# Reshaping a minibinder against a Streptomyces DUF4326 protein

The starting design is a helical minibinder of 94 residues that lays two helices against its target, a DUF4326 domain-containing protein from Streptomyces.

Target: MVSPARIQRRRSRGWRAPRHSTYVGRPTRFGNPFHVVPAASQRGGPLDMWAVTYQGHTLGRWDNKTAARAEATDRYARWIREPEQADALRLFRALLHGRDLTCWCPLPANGQPDHCHAAVLLKLANQETTP

Starting design: GRLKKLVEKIKEEFWDFFDEMEKLLAKAKKESPKKYKKLKFIDEVADDAYNPLISQADFLAKNGATPESIEKLEKAAISALKKAKESVEEVKKQ

Co-folded model of the target and the binder:
């Protein structure tokens, strides 16, 4: 038996989502509220960096997209576990249990962390509940 | 319908752009690390524009689209692709 997996939704011609997979990116309700967006290193300058934003506020800037995704994922992991999200998390676990999860984020190299909120959801939806 | 045709057009135009970007990145990787870095950023920005457009289109197909939502999607796609192509041309001049 194969455990549910995180799948990269691809931009390539002909790609189709596997059957029984669920897309968890924006604009679905499963989407990560910590956005990774292009940003400028200098005010008024060209876009040459990546920012993480939340509700319109910039939380930081990175010179590579993977680092920004790592930050957005770490913040999502903490955010989804906050008491204020308890009802949402309960619903997400019920809806996503046993399903492969797709998102646009690149899959990690072997042995590296998956910097995608879908990886967080995958674990949370398929772990044993605590009392 | 109108949404389906728009989405196919968006996909084809972006696929053509990404095919060209693949060639440009391969050439720059061999010839100029500075140009490669700039082109890689442009590719990532275009990818970051494309993915949400397709995800929004899927959402509209499932939940219902209005003429206004279809027009907004079309304008966003045209703007993003134009910006990407202009950015590529600027790097080529360097």
């Amino acid at each position: 038996m194969v455990s549910p997996a995180r799948i990269q939704r691809r931009r390539s011609r002909g790609w189709r989502a596997p059957r029984h997979s669920t897309y968890v990116g924006r604009p679905t309700r499963f989407g990560n509220p910590f956005h990774v967006v292009p940003a400028a290193s200098q005010r008024g300058g060209p876009l040459d960096m990546w920012a993480v934003t939340y509700q319109g506020h910039t939380l930081g800037r990175w010179d590579n997209k993977t680092a920004a995704r790592a930050e957005a994922t770490d913040r999502y992991a903490r955010w989804i576990r906050e008491p204020e999200q308890a009802d949402a998390l309960r619903l997400f676990r019920a809806l996503l249990h046993g399903r492969d999860l797709t998102c646009w984020c690149p899959l990690p190299a072997n042995g590296q962390p998956d910097h995608c909120h879908a990886a967080v959801l995958l674990k949370l939806a398929n772990q044993e509940t605590t009392p | 319908g109108r949404l389906k045709k728009l989405v196919e057009k968006i996909k084809e135009e972006f696929w053509d752009f990404f095919d060209e970007m693949e060639k440009l990145l391969a050439k720059a990787k061999k010839e100029s690390p500075k140009k490669y870095k700039k082109l890689k950023f442009i590719d990532e920005v275009a990818d970051d524009a494309y993915n949400p457009l397709i995800s929004q289109a899927d959402f509209l197909a499932k939940n219902g689209a209005t003429p206004e939502s279809i027009e907004k999607l079309e304008k966003a796609a045209i703007s993003a692709l134009k910006k990407a192509k202009e950015s590529v041309e600027e790097v080529k001049k360097q």

Helix 1 meets the target's R11–R13 loop. Helix 2 runs from a patch around target W50 to another around target Y23 and W104. Residues not marked as the target's are the binder's.

Every structure and outcome here is computed, and nothing is measured. Each trial modifies the template, the best design so far, and is compared with it.

## Trial 1: D to E at position 16, D to T at position 43

D16 and D43 form salt bridges with target R13 and R11, respectively. What happens when one acid lengthens and the other turns neutral?

Prediction: The design ranks worse. Neither new residue holds a steady contact, and E12 also loses target R13. Giving up charge pairs with nothing in return is the likely cost.

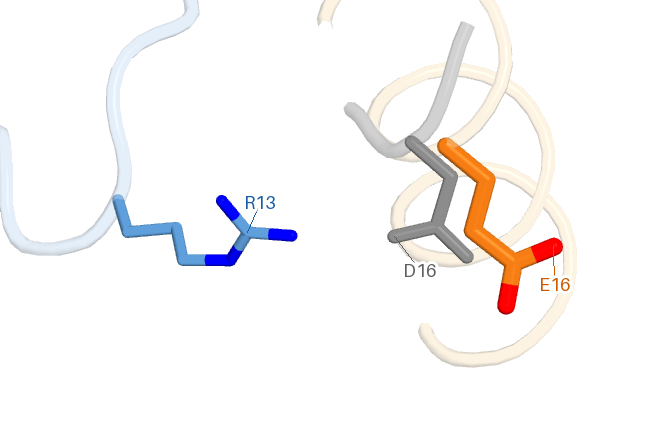
D to E at position 16 near target R13, with the old side chain gray, the new orange and target residues blue. Each close-up shows one of several predicted models, with close polar atoms joined by dashes; the description keeps to bonds found in a majority of the models.

## Trial 2: F to Y at position 18, S to R at position 55

F18 rests against target R11, while S55 hydrogen-bonds to target Y23 and W104. How do larger side chains fare?

Prediction: The modelled interaction gets weaker. Y18 keeps its contact, but R55 trades both hydrogen bonds for contact with target P27, which F59 leaves. These losses may outweigh a new bridge from K37 to target D63.

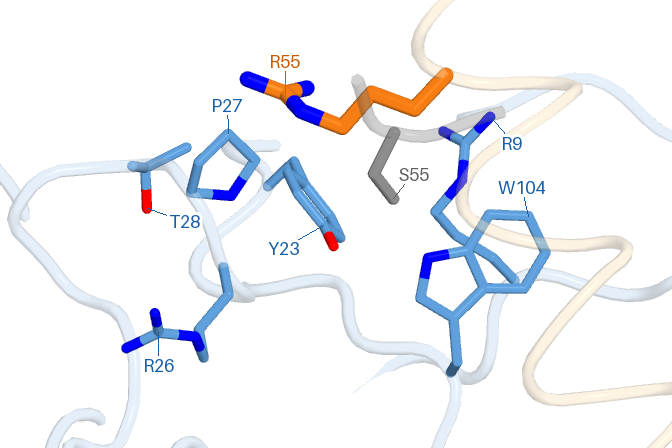
S to R at position 55, with target Y23, P27 and W104.

## Trial 3: F to H at position 41, D to W at 43, Y to D at 50, S to D at 55

F41 covers target residues L47 through W50, D43 and Y50 engage target R11, and S55 bonds to target Y23 and W104. What follows from replacing all four?

Prediction: The ranking barely moves. W43 and D50 only graze target R11, and two bridges to target R13 vanish. New bonds may compensate: H41 to the target backbone, N51 to target R11 and D55 to target R9.

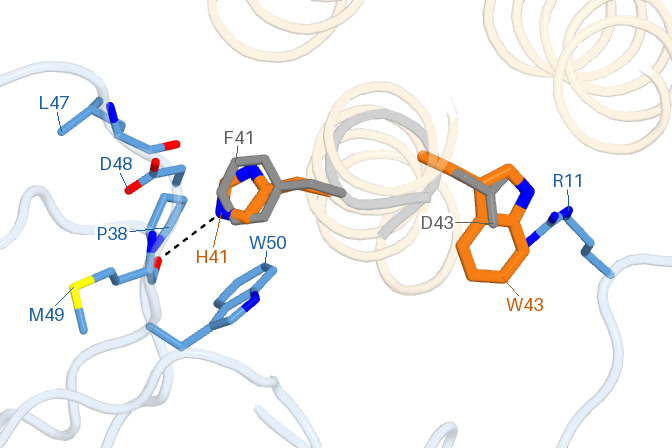
F to H at position 41 and D to W at 43, with target R11, L47 and W50.

## Trial 4: F to V at position 18, S to D at position 55

F18 touches target R11, and S55 sits against target Y23. What if the first shrinks and the second becomes acidic?

Prediction: Predicted affinity falls. D55 bridges to target R9 and V18 still reaches target R11, but D48, Y50 and I54 each lose packing. The smaller valine may support the interface less well.

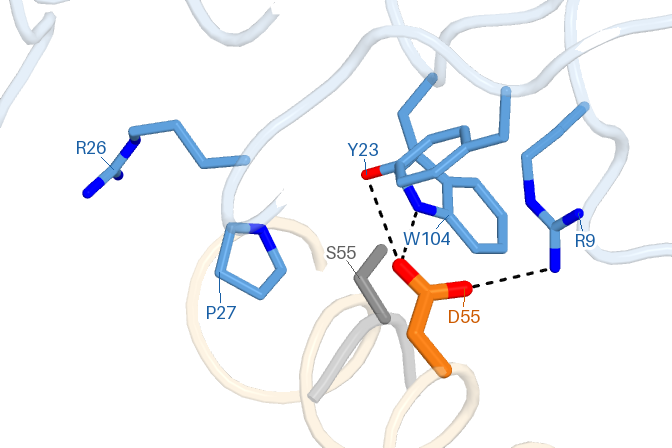
S to D at position 55, with target R9, Y23 and W104.

## Trial 5: F to D at position 18, D to M at position 48

F18 leans on target R11, and binder D48 pairs with target K65. What does moving the charge between these sites do?

Prediction: This is a far poorer predicted binder. D18 pairs with target R11 while D43 stops doing so, which suggests competition. M48 touches target V36, W50 and K65 but cannot form the salt bridge.

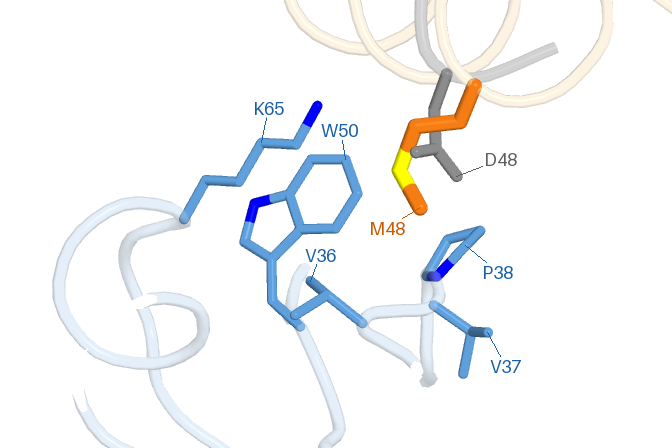
D to M at position 48, with target V36, W50 and K65.

## Trial 6: F to L at position 18, F to I at 41, D to Y at 43, N to E at 51

F18 and D43 meet target R11, F41 the target W50 patch, and N51 target W104. How does the interface respond?

Prediction: The design ranks far worse. No reliable bound arrangement emerges, so contacts cannot explain the result.

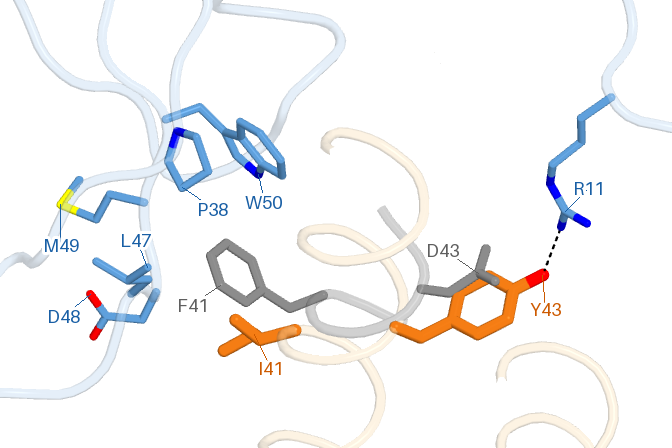
F to I at position 41 and D to Y at 43, with target R11, L47 and W50.

## Trial 7: W to E at position 15, S to E at position 55

W15 lies along target S12 and R13 and bonds to target R11's backbone, while S55 bonds to target Y23 and W104. What do two glutamates bring?

Prediction: Predicted affinity holds about level. E15 pairs with target R13 and E55 with target R9, plausibly offsetting lost hydrogen bonds to target R11 and Y23.

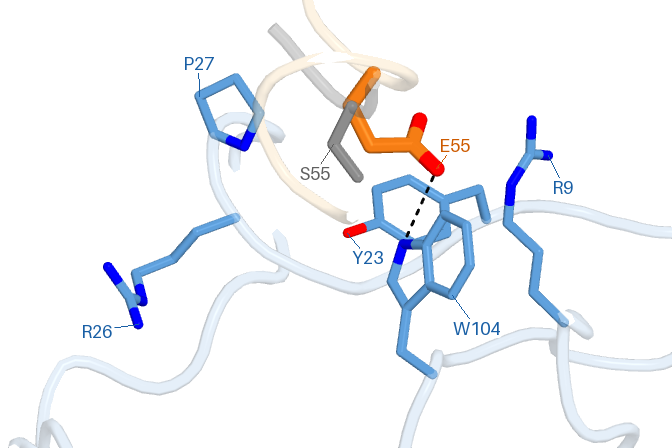
S to E at position 55, with target R9, Y23 and W104.

## Trial 8: K to H at position 40, N to H at position 51

K40 has no steady partner, and N51 touches target W104. Do histidines make a difference?

Prediction: The pair is predicted to strengthen binding and joins the template. H40 stays free, and H51 keeps the same partner. Its ring may suit the target's indole better than an amide does, though neither substitution is tested alone.

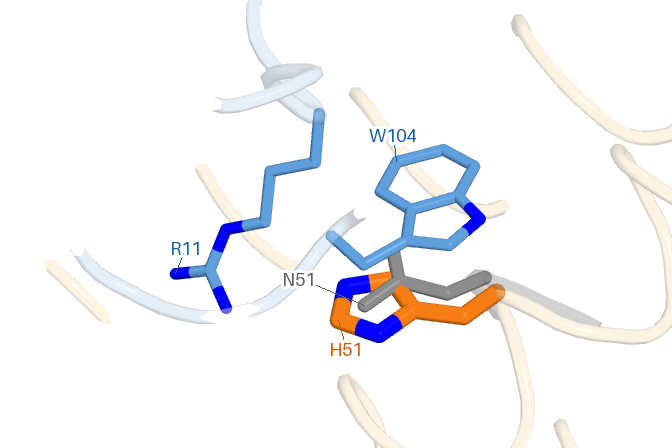
N to H at position 51, with target R11 and W104.

## Trial 9: D to R at position 19, E to D at 44, Y to W at 50, F to E at 59

D19 pairs with target R13, E44 bonds to target W50, Y50 touches target R11 and W104, and F59 meets target P27. Where does this combination land?

Prediction: The modelled interaction gets much weaker. R19 loses target R13, probably through like-charge repulsion. The shorter D44 drops its hydrogen bond, and binder W50 keeps only target W104.

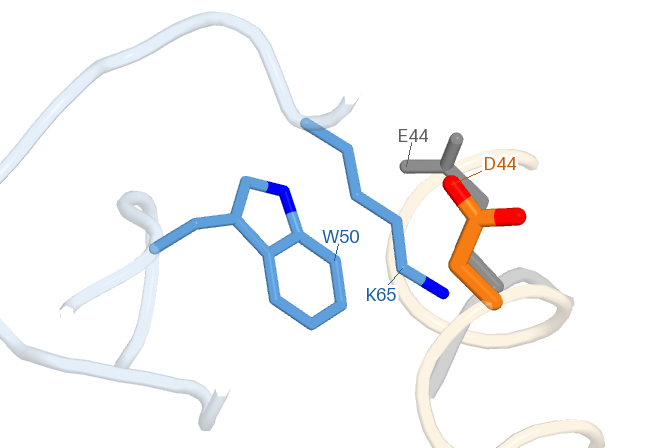
E to D at position 44, with target W50 and K65.

## Trial 10: Q to R at position 56, E to A at position 68

Q56 grazes target P27, while E68 on helix 3 has no steady contact. Does a more positive surface matter here?

Prediction: The design ranks about the same. R56 settles against target P27 and A68 stays free, so this extra packing seems worth little.

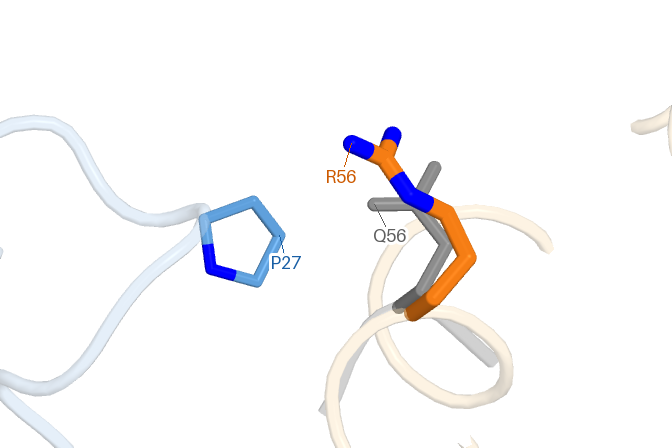
Q to R at position 56, with target P27.

## Trial 11: D to Y at position 43, E to W at position 44

D43 pairs with target R11, and E44 hydrogen-bonds to target W50. What happens when both become aromatic?

Prediction: Predicted affinity falls sharply. The binder finds no dependable placement, so blaming lost polar bonds or added bulk remains a guess.

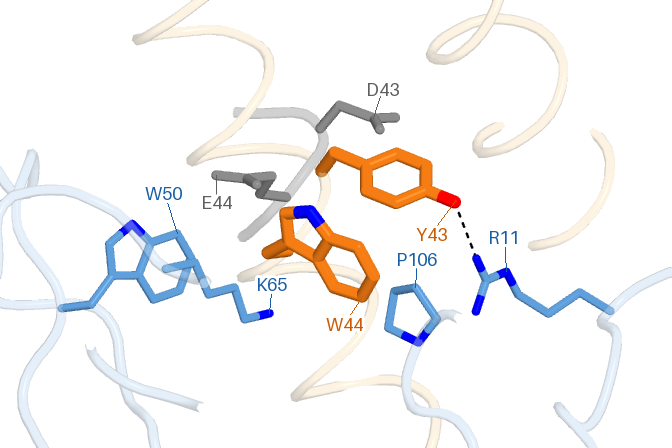
D to Y at position 43 and E to W at 44, with target R11, W50 and K65.

## Trial 12: D to G at position 16, D to E at 48, L to A at 53, Q to R at 56

D16 bridges to target R13 and binder D48 to target K65. L53 has no steady partner, and Q56 brushes target P27. What is the net effect?

Prediction: Predicted affinity rises, and all four substitutions enter the template. E48 keeps its bridge and adds packing against target K65, while G16, A53 and R56 make little or no contact. Glutamate's longer reach may help, but its share cannot be separated.

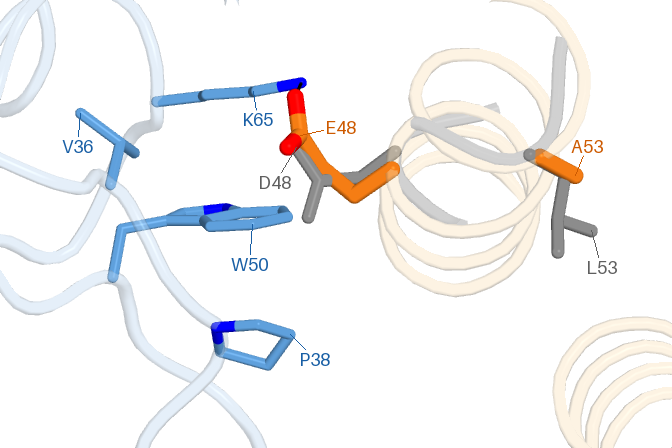
D to E at position 48 and L to A at 53, with target W50 and K65.

## Trial 13: F to Y at position 18, F to K at 41, D to E at 43, F to L at 59

F18 and D43 contact target R11, F41 the target W50 patch, and F59 target P27. How does exchanging three phenylalanines and lengthening an acid play out?

Prediction: The variant ranks far worse, and its placement is uncertain. Lysine may suit the largely nonpolar patch poorly, but there are no contacts to confirm this.

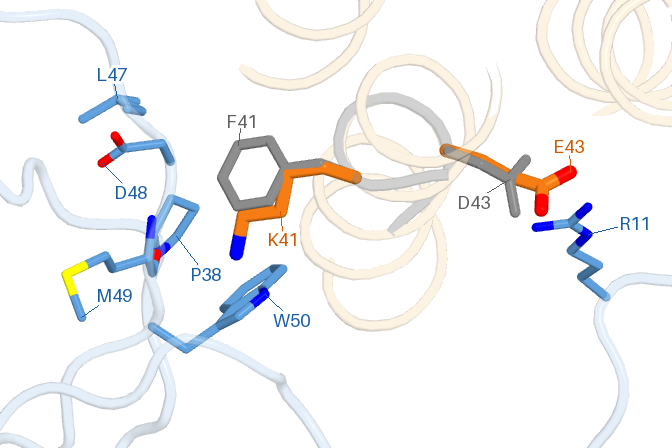
F to K at position 41 and D to E at 43, overlaid on the template's pose, with target R11, L47 and W50.

## Trial 14: W to Y at position 15, G to Q at 16, F to H at 41, F to L at 59

W15 bonds to target R11's backbone, G16 skims target R13, F41 covers the target W50 patch, and F59 meets target P27. Which way does the ranking go?

Prediction: These substitutions are predicted to weaken binding greatly. H41 bonds to target L47's backbone, but Y15 lacks tryptophan's hydrogen bond and E44 loses its own to target W50. Those losses may add up.

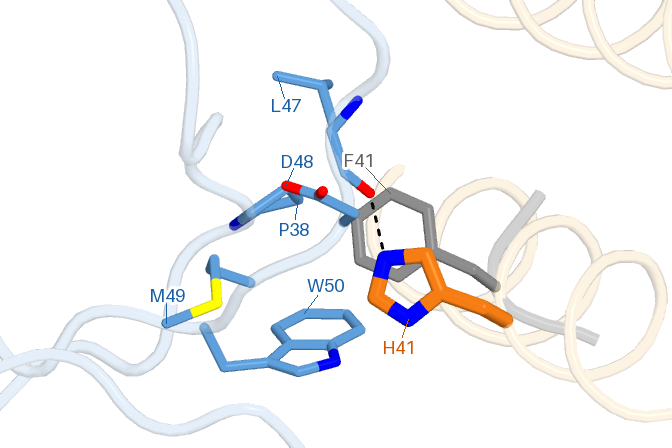
F to H at position 41, with target L47 through W50.

## Trial 15: V to M at position 45, I to Y at position 54

V45 nestles against target P38 and W50, and I54 against target W104. What does extra bulk do?

Prediction: The result is a much poorer predicted binder. M45 swaps target W50 for target L47, Y54 keeps its partner, and D58 loses target R9. Compact branched residues probably let the helix seat better.

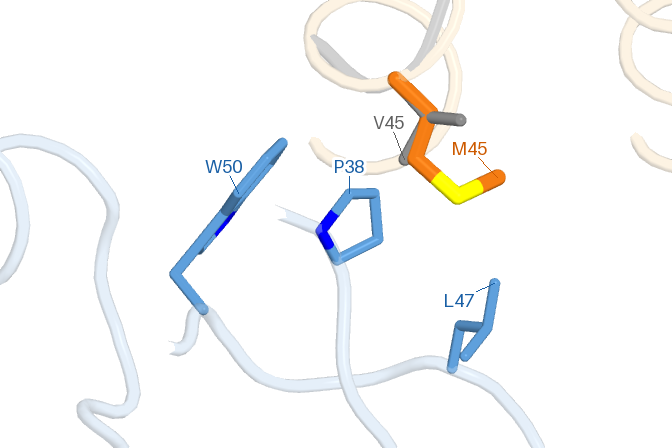
V to M at position 45, with target P38, L47 and W50.

## Trial 16: F to W at position 41, R to V at position 56

F41 spans target L47 through W50, and R56 hardly reaches target P27. What comes of a larger ring and a smaller edge residue?

Prediction: The modelled interaction weakens. W41 adds target P38 and a backbone bond to target L47, yet E44 loses its hydrogen bond to target W50 and its packing against target K65. The larger ring may disturb its neighbor.

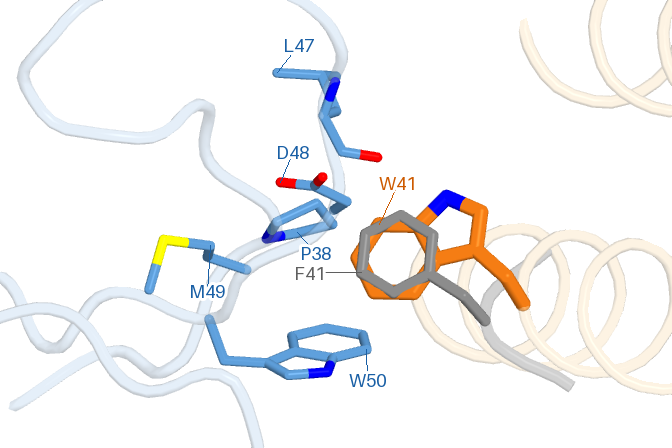
F to W at position 41, with target P38, L47 and W50.

## Trial 17: K to R at position 5, E to K at position 86

Neither K5 nor E86 steadily touches the target. Does changing them register?

Prediction: Predicted affinity is essentially unchanged. Both new residues stay off the interface, which likely explains it.

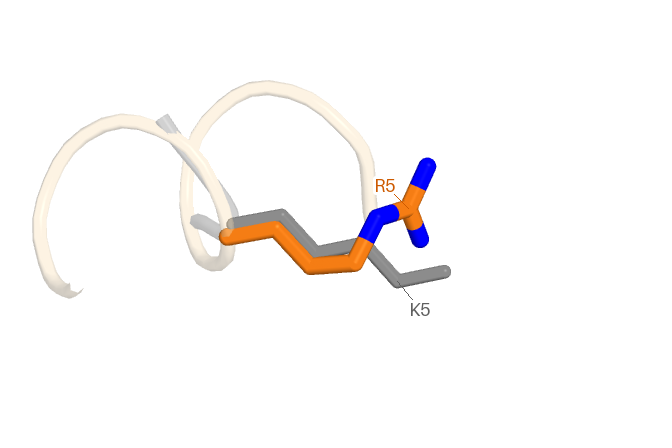
K to R at position 5, with no target residue close enough to draw.

## The final design and what the target wants

The design from trial 12 is the best overall and ranks far better than the start. It carries G16, H40, E48, H51, A53 and R56.

Final design: GRLKKLVEKIKEEFWGFFDEMEKLLAKAKKESPKKYKKLHFIDEVADEAYHPAISRADFLAKNGATPESIEKLEKAAISALKKAKESVEEVKKQ

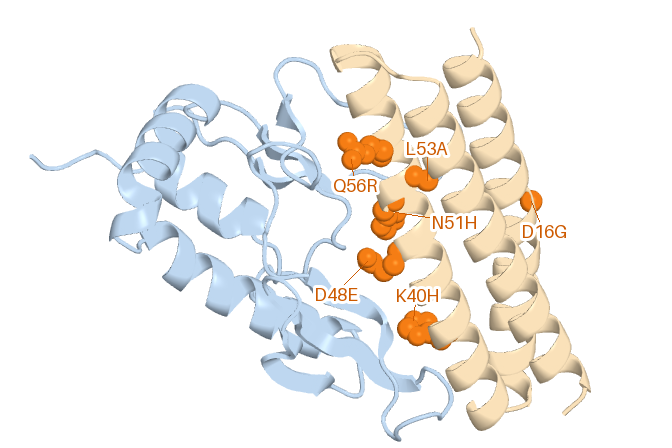
The final complex, with the target pale blue, the binder pale orange and changed side chains as orange spheres.

The predictions favor acids facing the target's basic residues: D19 at target R13, D43 and D47 at target R11, E48 at target K65, and D58 at target R9. Position 16 can do without its acid.

They also favor closely fitted packing: W15 and F18 along the target's arginine loop, F41, V45 and the hydrogen-bonding E44 around target W50, and Y50, H51 and I54 around target W104. Position 55 suits serine, with acids tolerated in some combinations.

Since substitutions always come in groups, the cautions are tentative. The predictions argue against arginine at 19 or 55, replacing F18 or E44, and extra bulk at 41, 45 or 54, where a new contact can come at the expense of an existing one.